# Substitutions in a minibinder against a YolD-like protein

The target was a YolD-like protein from Streptobacillus.

Target sequence: MDRAKQFMPYSPLKGFYELIHEKEIIPQERMELSEEKYDELNCKINNIKKGDVLKIKWYKEKGYIETLGKVSNIDLETGFIVIIKEKINIEDIVEIEV

Starting binder sequence: NMTKEEKEELLEIVKEAGYKEILSDDKIDEYKAQGKDELYRKAEELADRYAEAMIEILMGKDVDEAKRLLKNFIEGFEEFKKELQ

Folding the sequences together gives this model.
Amino acid sequence: MDRAKQFMPYSPLKGFYELIHEKEIIPQERMELSEEKYDELNCKINNIKKGDVLKIKWYKEKGYIETLGKVSNIDLETGFIVIIKEKINIEDIVEIEV
Amino acid sequence: NMTKEEKEELLEIVKEAGYKEILSDDKIDEYKAQGKDELYRKAEELADRYAEAMIEILMGKDVDEAKRLLKNFIEGFEEFKKELQ
């Protein structure tokens, strides 16, 4: 994180200037899964039901994050899962812990 | 912090308990629709215990707390199964 805050003697908005440099994020490369890992993942996905508690590693925007929580909705035909307020496309998932 | 092996061990214990084979959100909703209010209330409470245990296990930060919550879930689930026919 870069700081240019010494330019402002007193600022409740110190975050404005820091955000300029923090917004340039180099996207993380997408993972490629082995056939074995892909098959294991598909098996887990097909067993997910509403009310399950799991931790999902998935690609969001520019990199991977982990989301932990209870499944509130699932639509395998359209290809998404909802955990809390996060709608997760199945094609972006690389790991499920359950 | 919990090791990978400790986490996998606790998750296997949850799996072997057979909770998902007996309860689901749909099954709990059936109890309410059938007017089985006491069973519905107990199933909801058990679902909360299940979620608490699973969240703590999957976070992986405190093995002793995870074990405590898992024990609480297992005990509740065994009592719940006795109340089913």
């Amino acid at each position: 994180m870069d700081r240019a805050k010494q330019f402002m003697p007193y600022s409740p908005l110190k975050g404005f200037y820091e955000l300029i440099h923090e917004k340039e994020i180099i996207p993380q490369e997408r993972m490629e899964l082995s056939e074995e890992k892909y098959d294991e993942l598909n098996c887990k996905i097909n067993n997910i039901k509403k009310g399950d508690v799991l931790k999902i590693k998935w690609y969001k925007e520019k990199g991977y994050i982990e989301t932990l929580g209870k499944v509130s909705n699932i639509d395998l035909e359209t290809g998404f899962i909802v955990i809390i307020k996060e709608k997760i496309n199945i094609e972006d998932i690389v790991e499920i812990e359950v | 912090n919990m090791t990978k092996e400790e986490k996998e061990e606790l998750l296997e214990i949850v799996k072997e308990a057979g909770y998902k084979e007996i309860l689901s959100d749909d099954k709990i909703d059936e109890y309410k629709a059938q007017g089985k209010d006491e069973l519905y209330r107990k199933a909801e409470e058990l679902a909360d215990r299940y979620a608490e245990a699973m969240i703590e296990i999957l976070m992986g930060k405190d093995v002793d707390e995870a074990k405590r919550l898992l024990k609480n879930f297992i005990e509740g689930f065994e009592e719940f199964k006795k109340e089913l026919q």

All structures and outcomes described here were predicted by computation, and none was measured in the laboratory.

## 1. Leu11Tyr, Asp25Phe, Met59Val

Introducing Leu11Tyr, Asp25Phe and Met59Val into the binder gave a large predicted loss against the starting design, which served as the reference. The original residues had rested against target Val98, Lys50 and Leu68, respectively. The mutant could not be placed reliably on the target, so crowding by the new rings was only a possible explanation.

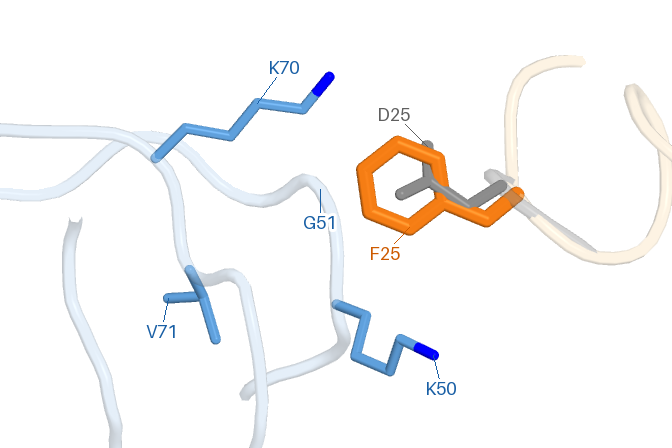
Asp25Phe overlaid on the reference pose near target Lys50 and Lys70, with the old side chain gray, the new one orange and target residues blue. Dashes in these pictures mark polar contacts in a single prediction; the text counts only contacts that most of the models share.

## 2. Ser24Val, Met54Tyr, Ile55Lys

A large predicted loss followed Ser24Val, Met54Tyr and Ile55Lys. In the reference, binder Met54 lay against target Val53, Ile55 grazed target Val53 and Leu68, and Ser24 had no stable partner. No dependable complex emerged, perhaps because a rigid ring and a charge suited this nonpolar patch poorly.

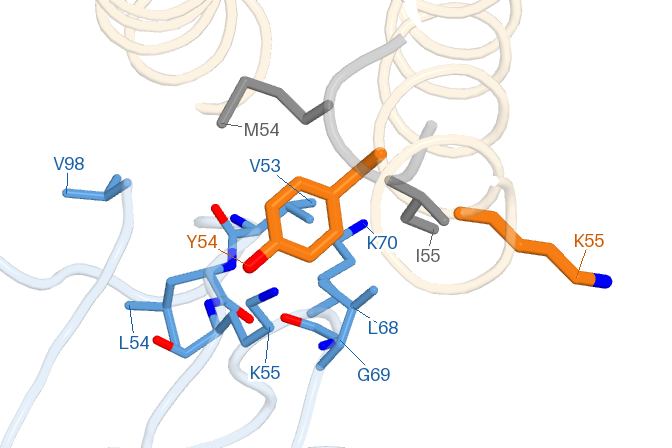
Met54Tyr and Ile55Lys overlaid on the reference pose near target Val53 and Leu68.

## 3. Glu8Lys, Ile55Lys, Leu58Arg

Together, Glu8Lys, Ile55Lys and Leu58Arg produced a large predicted loss. Binder Leu58 had nestled among target Val53, Leu54, Leu68 and Glu97, with a backbone hydrogen bond to target Lys55. The mutant's placement was uncertain, but burying charges among these largely hydrophobic strand residues would plausibly be costly.

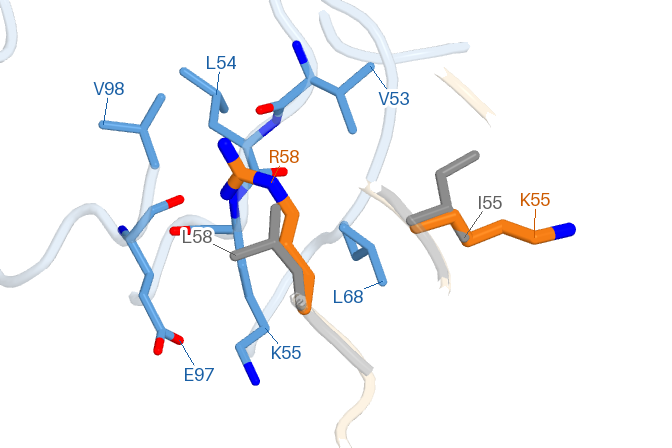
Leu58Arg and Ile55Lys overlaid on the reference pose near target Val53, Leu54 and Leu68.

## 4. Lys20Asn, Asp25Tyr, Leu58Met

The mutant carrying Lys20Asn, Asp25Tyr and Leu58Met showed a large predicted loss. Binder loop residue Lys20 had formed a salt bridge with target Asp52, which neutral asparagine could not reproduce. Without a trustworthy bound structure, that change could not be weighed against the other two.

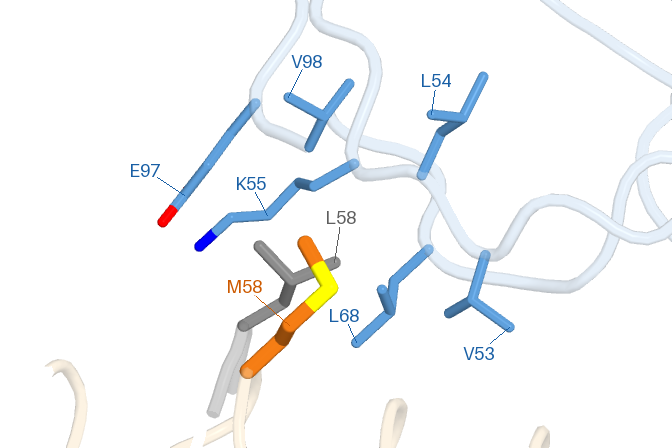
Leu58Met beside target Val53, Leu54 and Leu68.

## 5. Leu11Tyr, Ile55Lys, Met59Leu

Combining Leu11Tyr, Ile55Lys and Met59Leu led to a large predicted loss. The binding geometry was unresolved. Met59Leu was chemically conservative, so the ring near target Val98 and the charge near target Val53 and Leu68 seemed likelier causes.

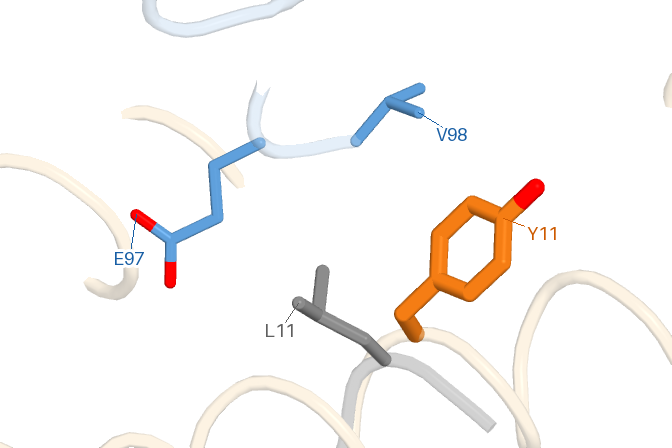
Leu11Tyr overlaid on the reference pose near target Glu97 and Val98.

## 6. Lys15Asn, Ile55Met, Leu58Tyr

For Lys15Asn, Ile55Met and Leu58Tyr, the predicted loss was large. Of the replaced residues, only Leu58 had been closely engaged with the target. Tyrosine may have been too bulky for its site, although no reliable complex was available to show this.

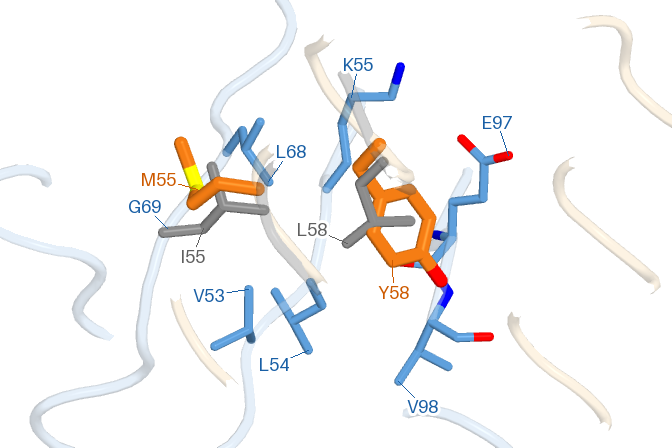
Leu58Tyr and Ile55Met overlaid on the reference pose near target Val53 and Leu68.

## 7. Lys20Arg, Glu56Ala, Glu83Leu

Lys20Arg, Glu56Ala and Glu83Leu gave a predicted gain, and this mutant became the reference. Binder Arg20 kept the salt bridge and packing with target Asp52 and added a hydrogen bond to the backbone of target Asn47, despite approaching the like charge of target Lys49. Arginine's guanidinium group can donate hydrogen bonds in several directions, which probably suited this site. Positions 56 and 83 made no persistent target contact before or after, but indirect contributions could not be excluded.

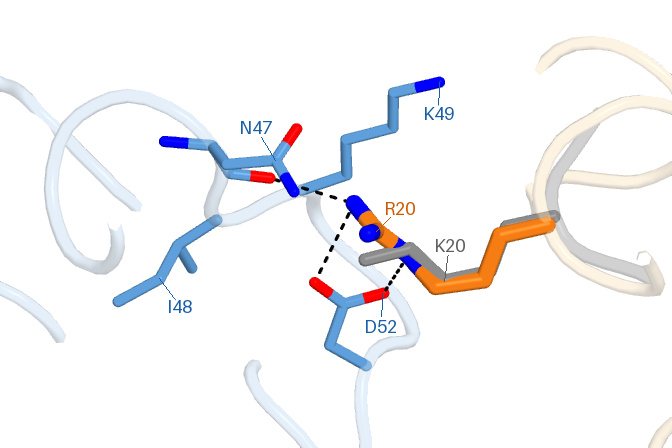
Lys20Arg beside target Asn47, Lys49 and Asp52.

## 8. Arg20Lys, Leu58Phe, Met59Glu

Against the new reference, Arg20Lys, Leu58Phe and Met59Glu brought a large predicted loss. Binder Lys20 retained only the salt bridge to target Asp52. Phe58 reached target Val98 but gave up target Leu54 and the backbone hydrogen bond to target Lys55, while binder Leu11 lost its packing on Val98. Glu59 still touched target Leu68. The ring may have changed how the third helix sat.

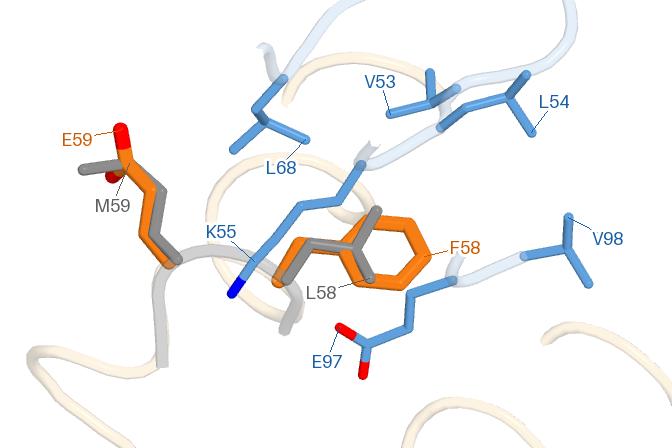
Leu58Phe and Met59Glu beside target Leu54, Lys55, Leu68 and Val98.

## 9. Arg20Lys, Ile57Val, Met59Asn

With Arg20Lys, Ile57Val and Met59Asn came a large predicted loss. Binder Lys20 again lacked the hydrogen bond to target Asn47, Asn59 only brushed target Leu68, and position 57 remained unengaged. This supported a preference for arginine at position 20 without isolating it.

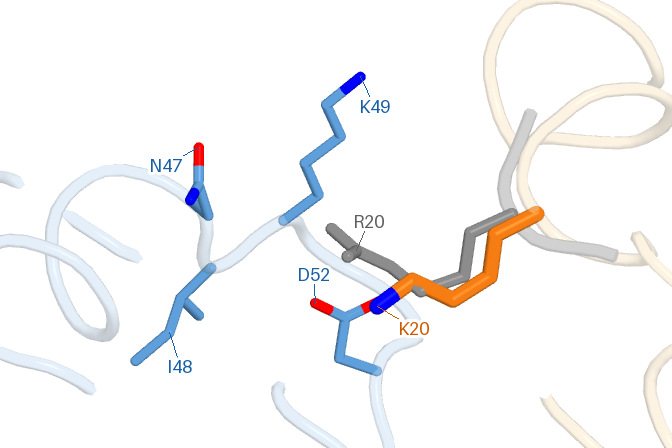
Arg20Lys beside target Asn47, Lys49 and Asp52.

## 10. Leu11Arg, Leu58Arg, Met59Asp

Leu11Arg, Leu58Arg and Met59Asp resulted in a large predicted loss. Each put a charge in place of a nonpolar side chain that had packed against the target. No credible bound arrangement was found, possibly because hydrophobic cover over target Val53, Leu54 and Leu68 had been removed.

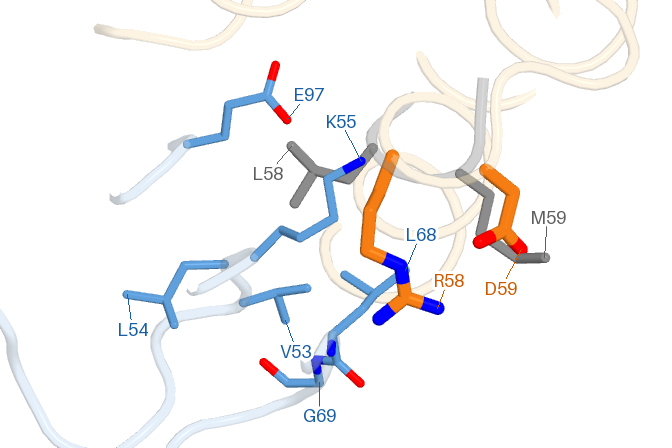
Leu58Arg and Met59Asp overlaid on the reference pose near target Val53 and Leu68.

## 11. Leu11Lys, Met59Ala, Lys67Arg

The combination of Leu11Lys, Met59Ala and Lys67Arg yielded a predicted gain and was carried forward as the reference. Where binder Leu11 had leaned on target Val98, Lys11 hydrogen-bonded to that residue's backbone and formed a salt bridge with target Glu97. These polar bonds may have outweighed both the reduced contact of Ala59 with target Leu68 and the new proximity of binder Glu8 to the like-charged Glu97. Binder Arg67 had no lasting target contact.

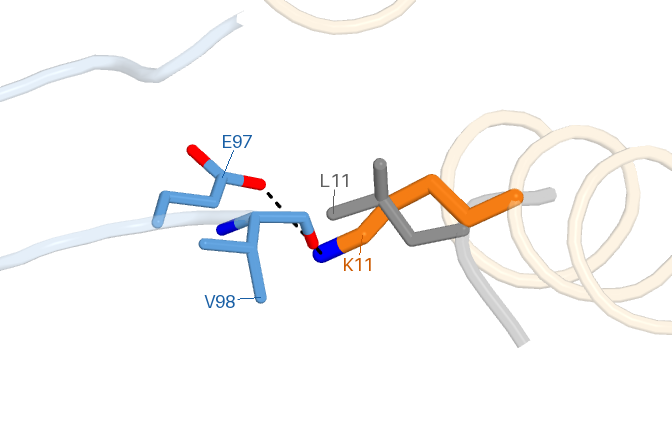
Leu11Lys beside target Glu97 and Val98.

## 12. Arg20Trp, Leu58Arg, Ala59Leu

Arg20Trp, Leu58Arg and Ala59Leu caused a large predicted loss. The mutant had no well-defined position on the target. Tryptophan could not replace the salt bridge to target Asp52, and binder Arg58 presumably matched the hydrophobic patch poorly.

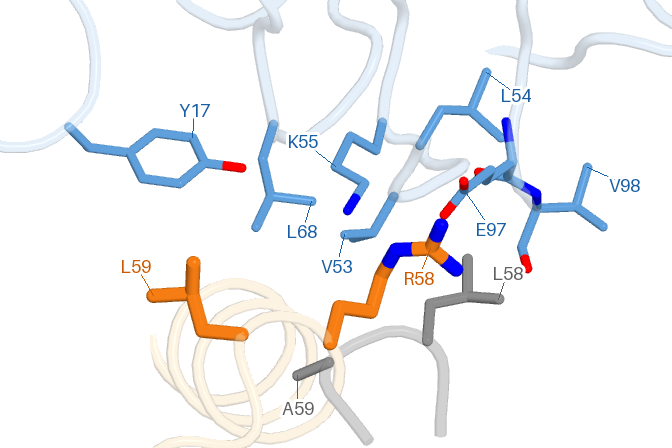
Leu58Arg and Ala59Leu beside target Val53, Leu54 and Leu68.

## 13. Ser24Tyr, Ala51Trp, Ala59Val

After Ser24Tyr, Ala51Trp and Ala59Val, a large loss was predicted. The small original residues had only skimmed target Lys49, Val53 and Leu68, respectively. Larger side chains, especially tryptophan, may have lacked room, but the complex was too uncertain to confirm this.

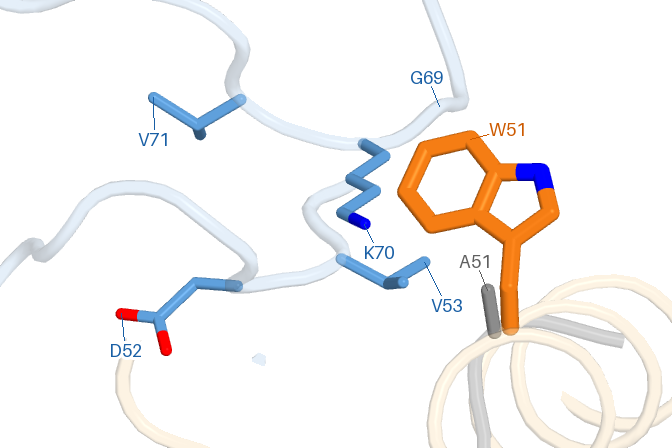
Ala51Trp overlaid on the reference pose near target Val53, Gly69 and Lys70.

## 14. Lys7Glu, Ala47Tyr, Leu58Ile

Lys7Glu, Ala47Tyr and Leu58Ile incurred a large predicted loss. Binder Glu7 turned a salt bridge with target Glu97 into a like-charge pairing, and Ile58 stayed on the hydrophobic patch but lost the backbone hydrogen bond to target Lys55. Binder Tyr47 hydrogen-bonded to the backbone of target Gly51 and lay against target Lys70, yet these and other added contacts apparently did not compensate.

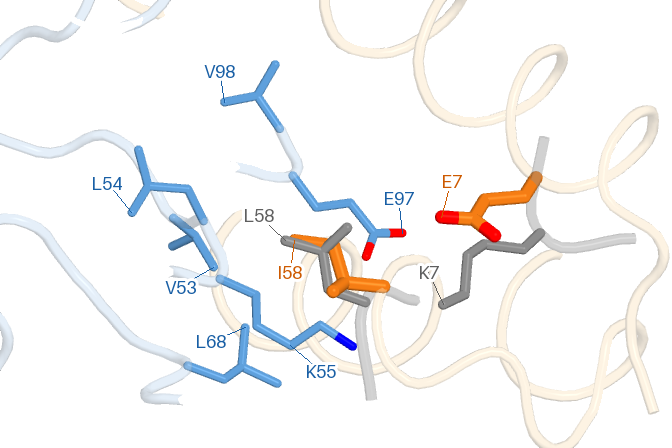
Leu58Ile and Lys7Glu beside target Val53, Lys55 and Glu97.

## 15. Lys11Leu, Glu52Asp, Ile55Met

Lys11Leu, Glu52Asp and Ile55Met gave a predicted loss, though a smaller one than the preceding mutant. Binder Leu11 exchanged the polar bonds to target Glu97 and Val98 for packing on Val98. Met55 settled against target Val53, Leu68 and Gly69, while binder Asp52 found no steady partner. The added packing seemed insufficient to replace the lysine's bonds.

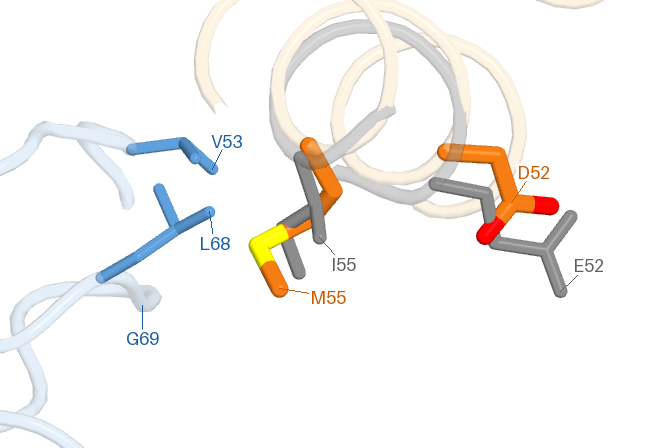
Ile55Met and Glu52Asp with target Val53, Leu68 and Gly69.

## 16. Tyr50Phe, Ile55Met, Leu58Arg

The outcome of Tyr50Phe, Ile55Met and Leu58Arg was a large predicted loss. Binder Tyr50 had only lightly touched target Gly51 and Val53. As with every earlier Arg58 mutant, no reliable complex was obtained, which made that substitution the leading suspect.

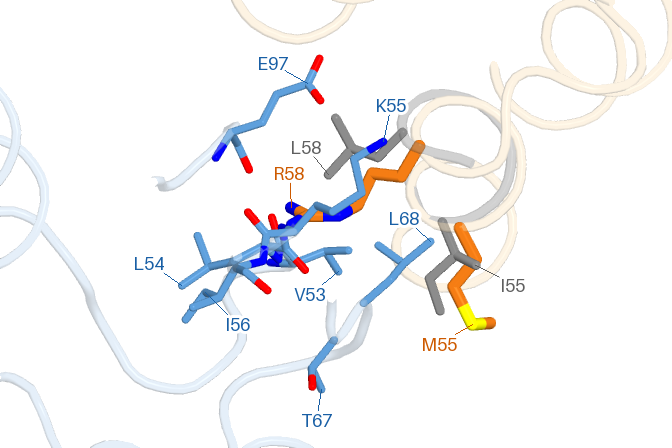
Leu58Arg and Ile55Met overlaid on the reference pose near target Val53, Lys55 and Leu68.

## 17. Lys7Gln, Glu8Lys, Ala47Ile

Lys7Gln, Glu8Lys and Ala47Ile together registered a large predicted loss. Binder Gln7 barely reached target Glu97, Ile47 grazed target Lys70, and binder Asp25 lost the salt bridge it made with Lys70 in the reference. Removing the like charge at position 8 apparently did not offset the missing ion pairs.

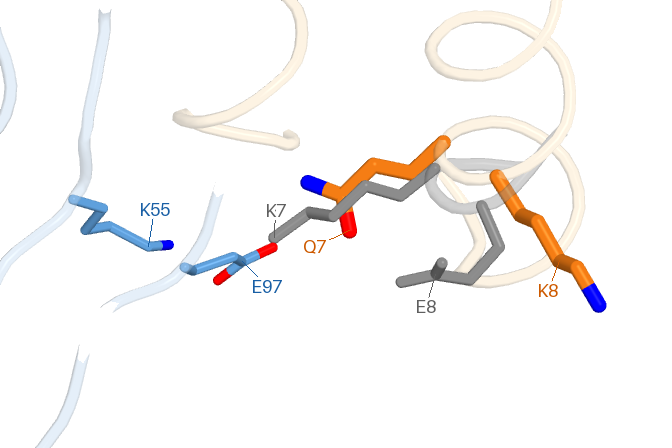
Lys7Gln and Glu8Lys with target Lys55 and Glu97.

## 18. Lys7His, Asp25Asn, Leu58Gln

For Lys7His, Asp25Asn and Leu58Gln, a large loss was predicted. Although the mutant's placement was doubtful, the substitutions would be expected to weaken the ion pairs with target Glu97 and Lys70 and bring a polar amide to the hydrophobic patch.

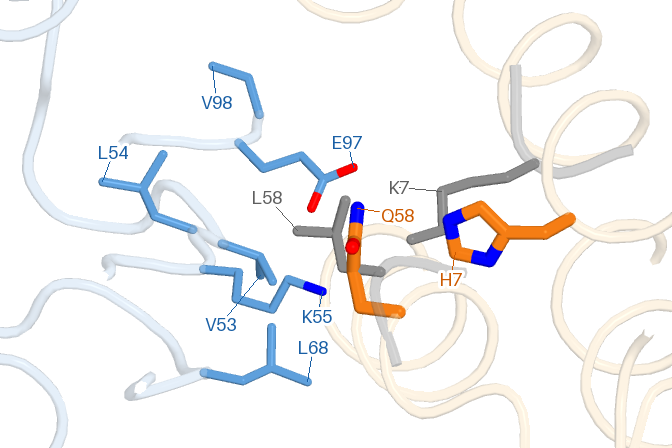
Leu58Gln and Lys7His beside target Val53, Lys55 and Glu97.

## 19. Lys11Arg, Asp25Glu, Ile55Met

Lys11Arg, Asp25Glu and Ile55Met produced a large predicted loss. Binder Arg11 kept the hydrogen bond to target Val98 but not the salt bridge to target Glu97. Glu25 lay against target Lys50 and Gly51 without pairing with Lys70, and binder Met55 again added packing. Since the charges were conserved, side-chain length and shape appeared to matter too.

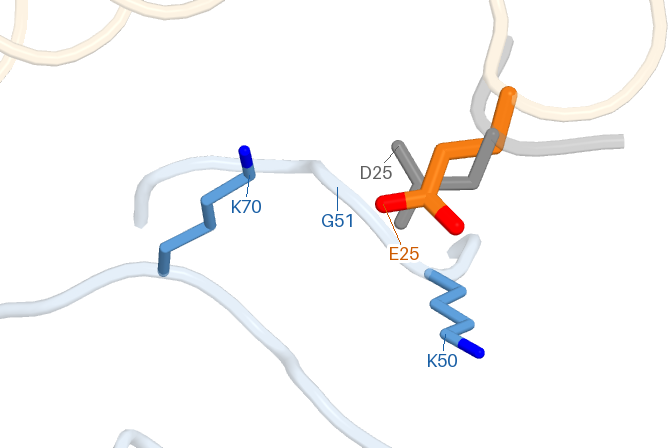
Asp25Glu beside target Lys50, Gly51 and Lys70.

## The best design and the target's preferences

Mutant 11 was the best overall, with a large predicted gain over the start. It carried Leu11Lys, Lys20Arg, Glu56Ala, Met59Ala, Lys67Arg and Glu83Leu.

Final binder sequence: NMTKEEKEELKEIVKEAGYREILSDDKIDEYKAQGKDELYRKAEELADRYAEAMIAILAGKDVDEARRLLKNFIEGFEEFKKLLQ

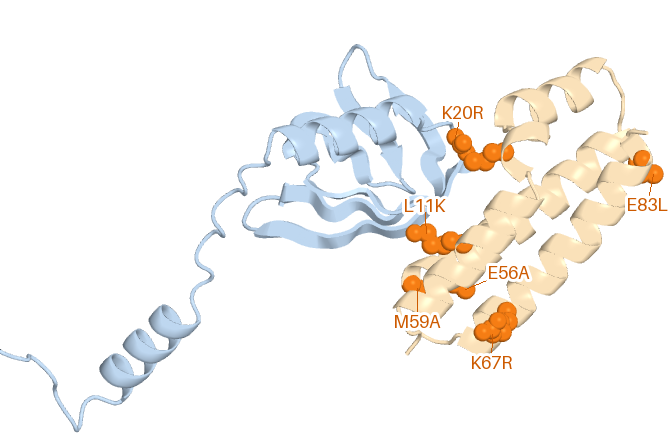
The final complex, with the target pale blue, the binder pale orange and side chains differing from the start as orange spheres.

Because substitutions always came in groups, preferences at single positions remained inferences. The predictions favored a hydrophobic center, with binder Met54 on target Val53 and binder Leu58 against target Val53, Leu54 and Leu68, its backbone hydrogen bond to target Lys55 intact. Every mutant replacing Leu58, even with isoleucine or methionine, showed a large predicted loss.

Around this center, they favored well-fitted charged side chains: binder Lys7 and Lys11 for target Glu97, Arg20 for target Asp52 and the Asn47 backbone, and Asp25 for target Lys70. Alanine sufficed at binder position 59. They disfavored combinations that put charge at positions 55 or 58, placed aromatic rings at positions 11, 25, 51 or 54, or broke the surrounding salt bridges, even when extra packing came in exchange.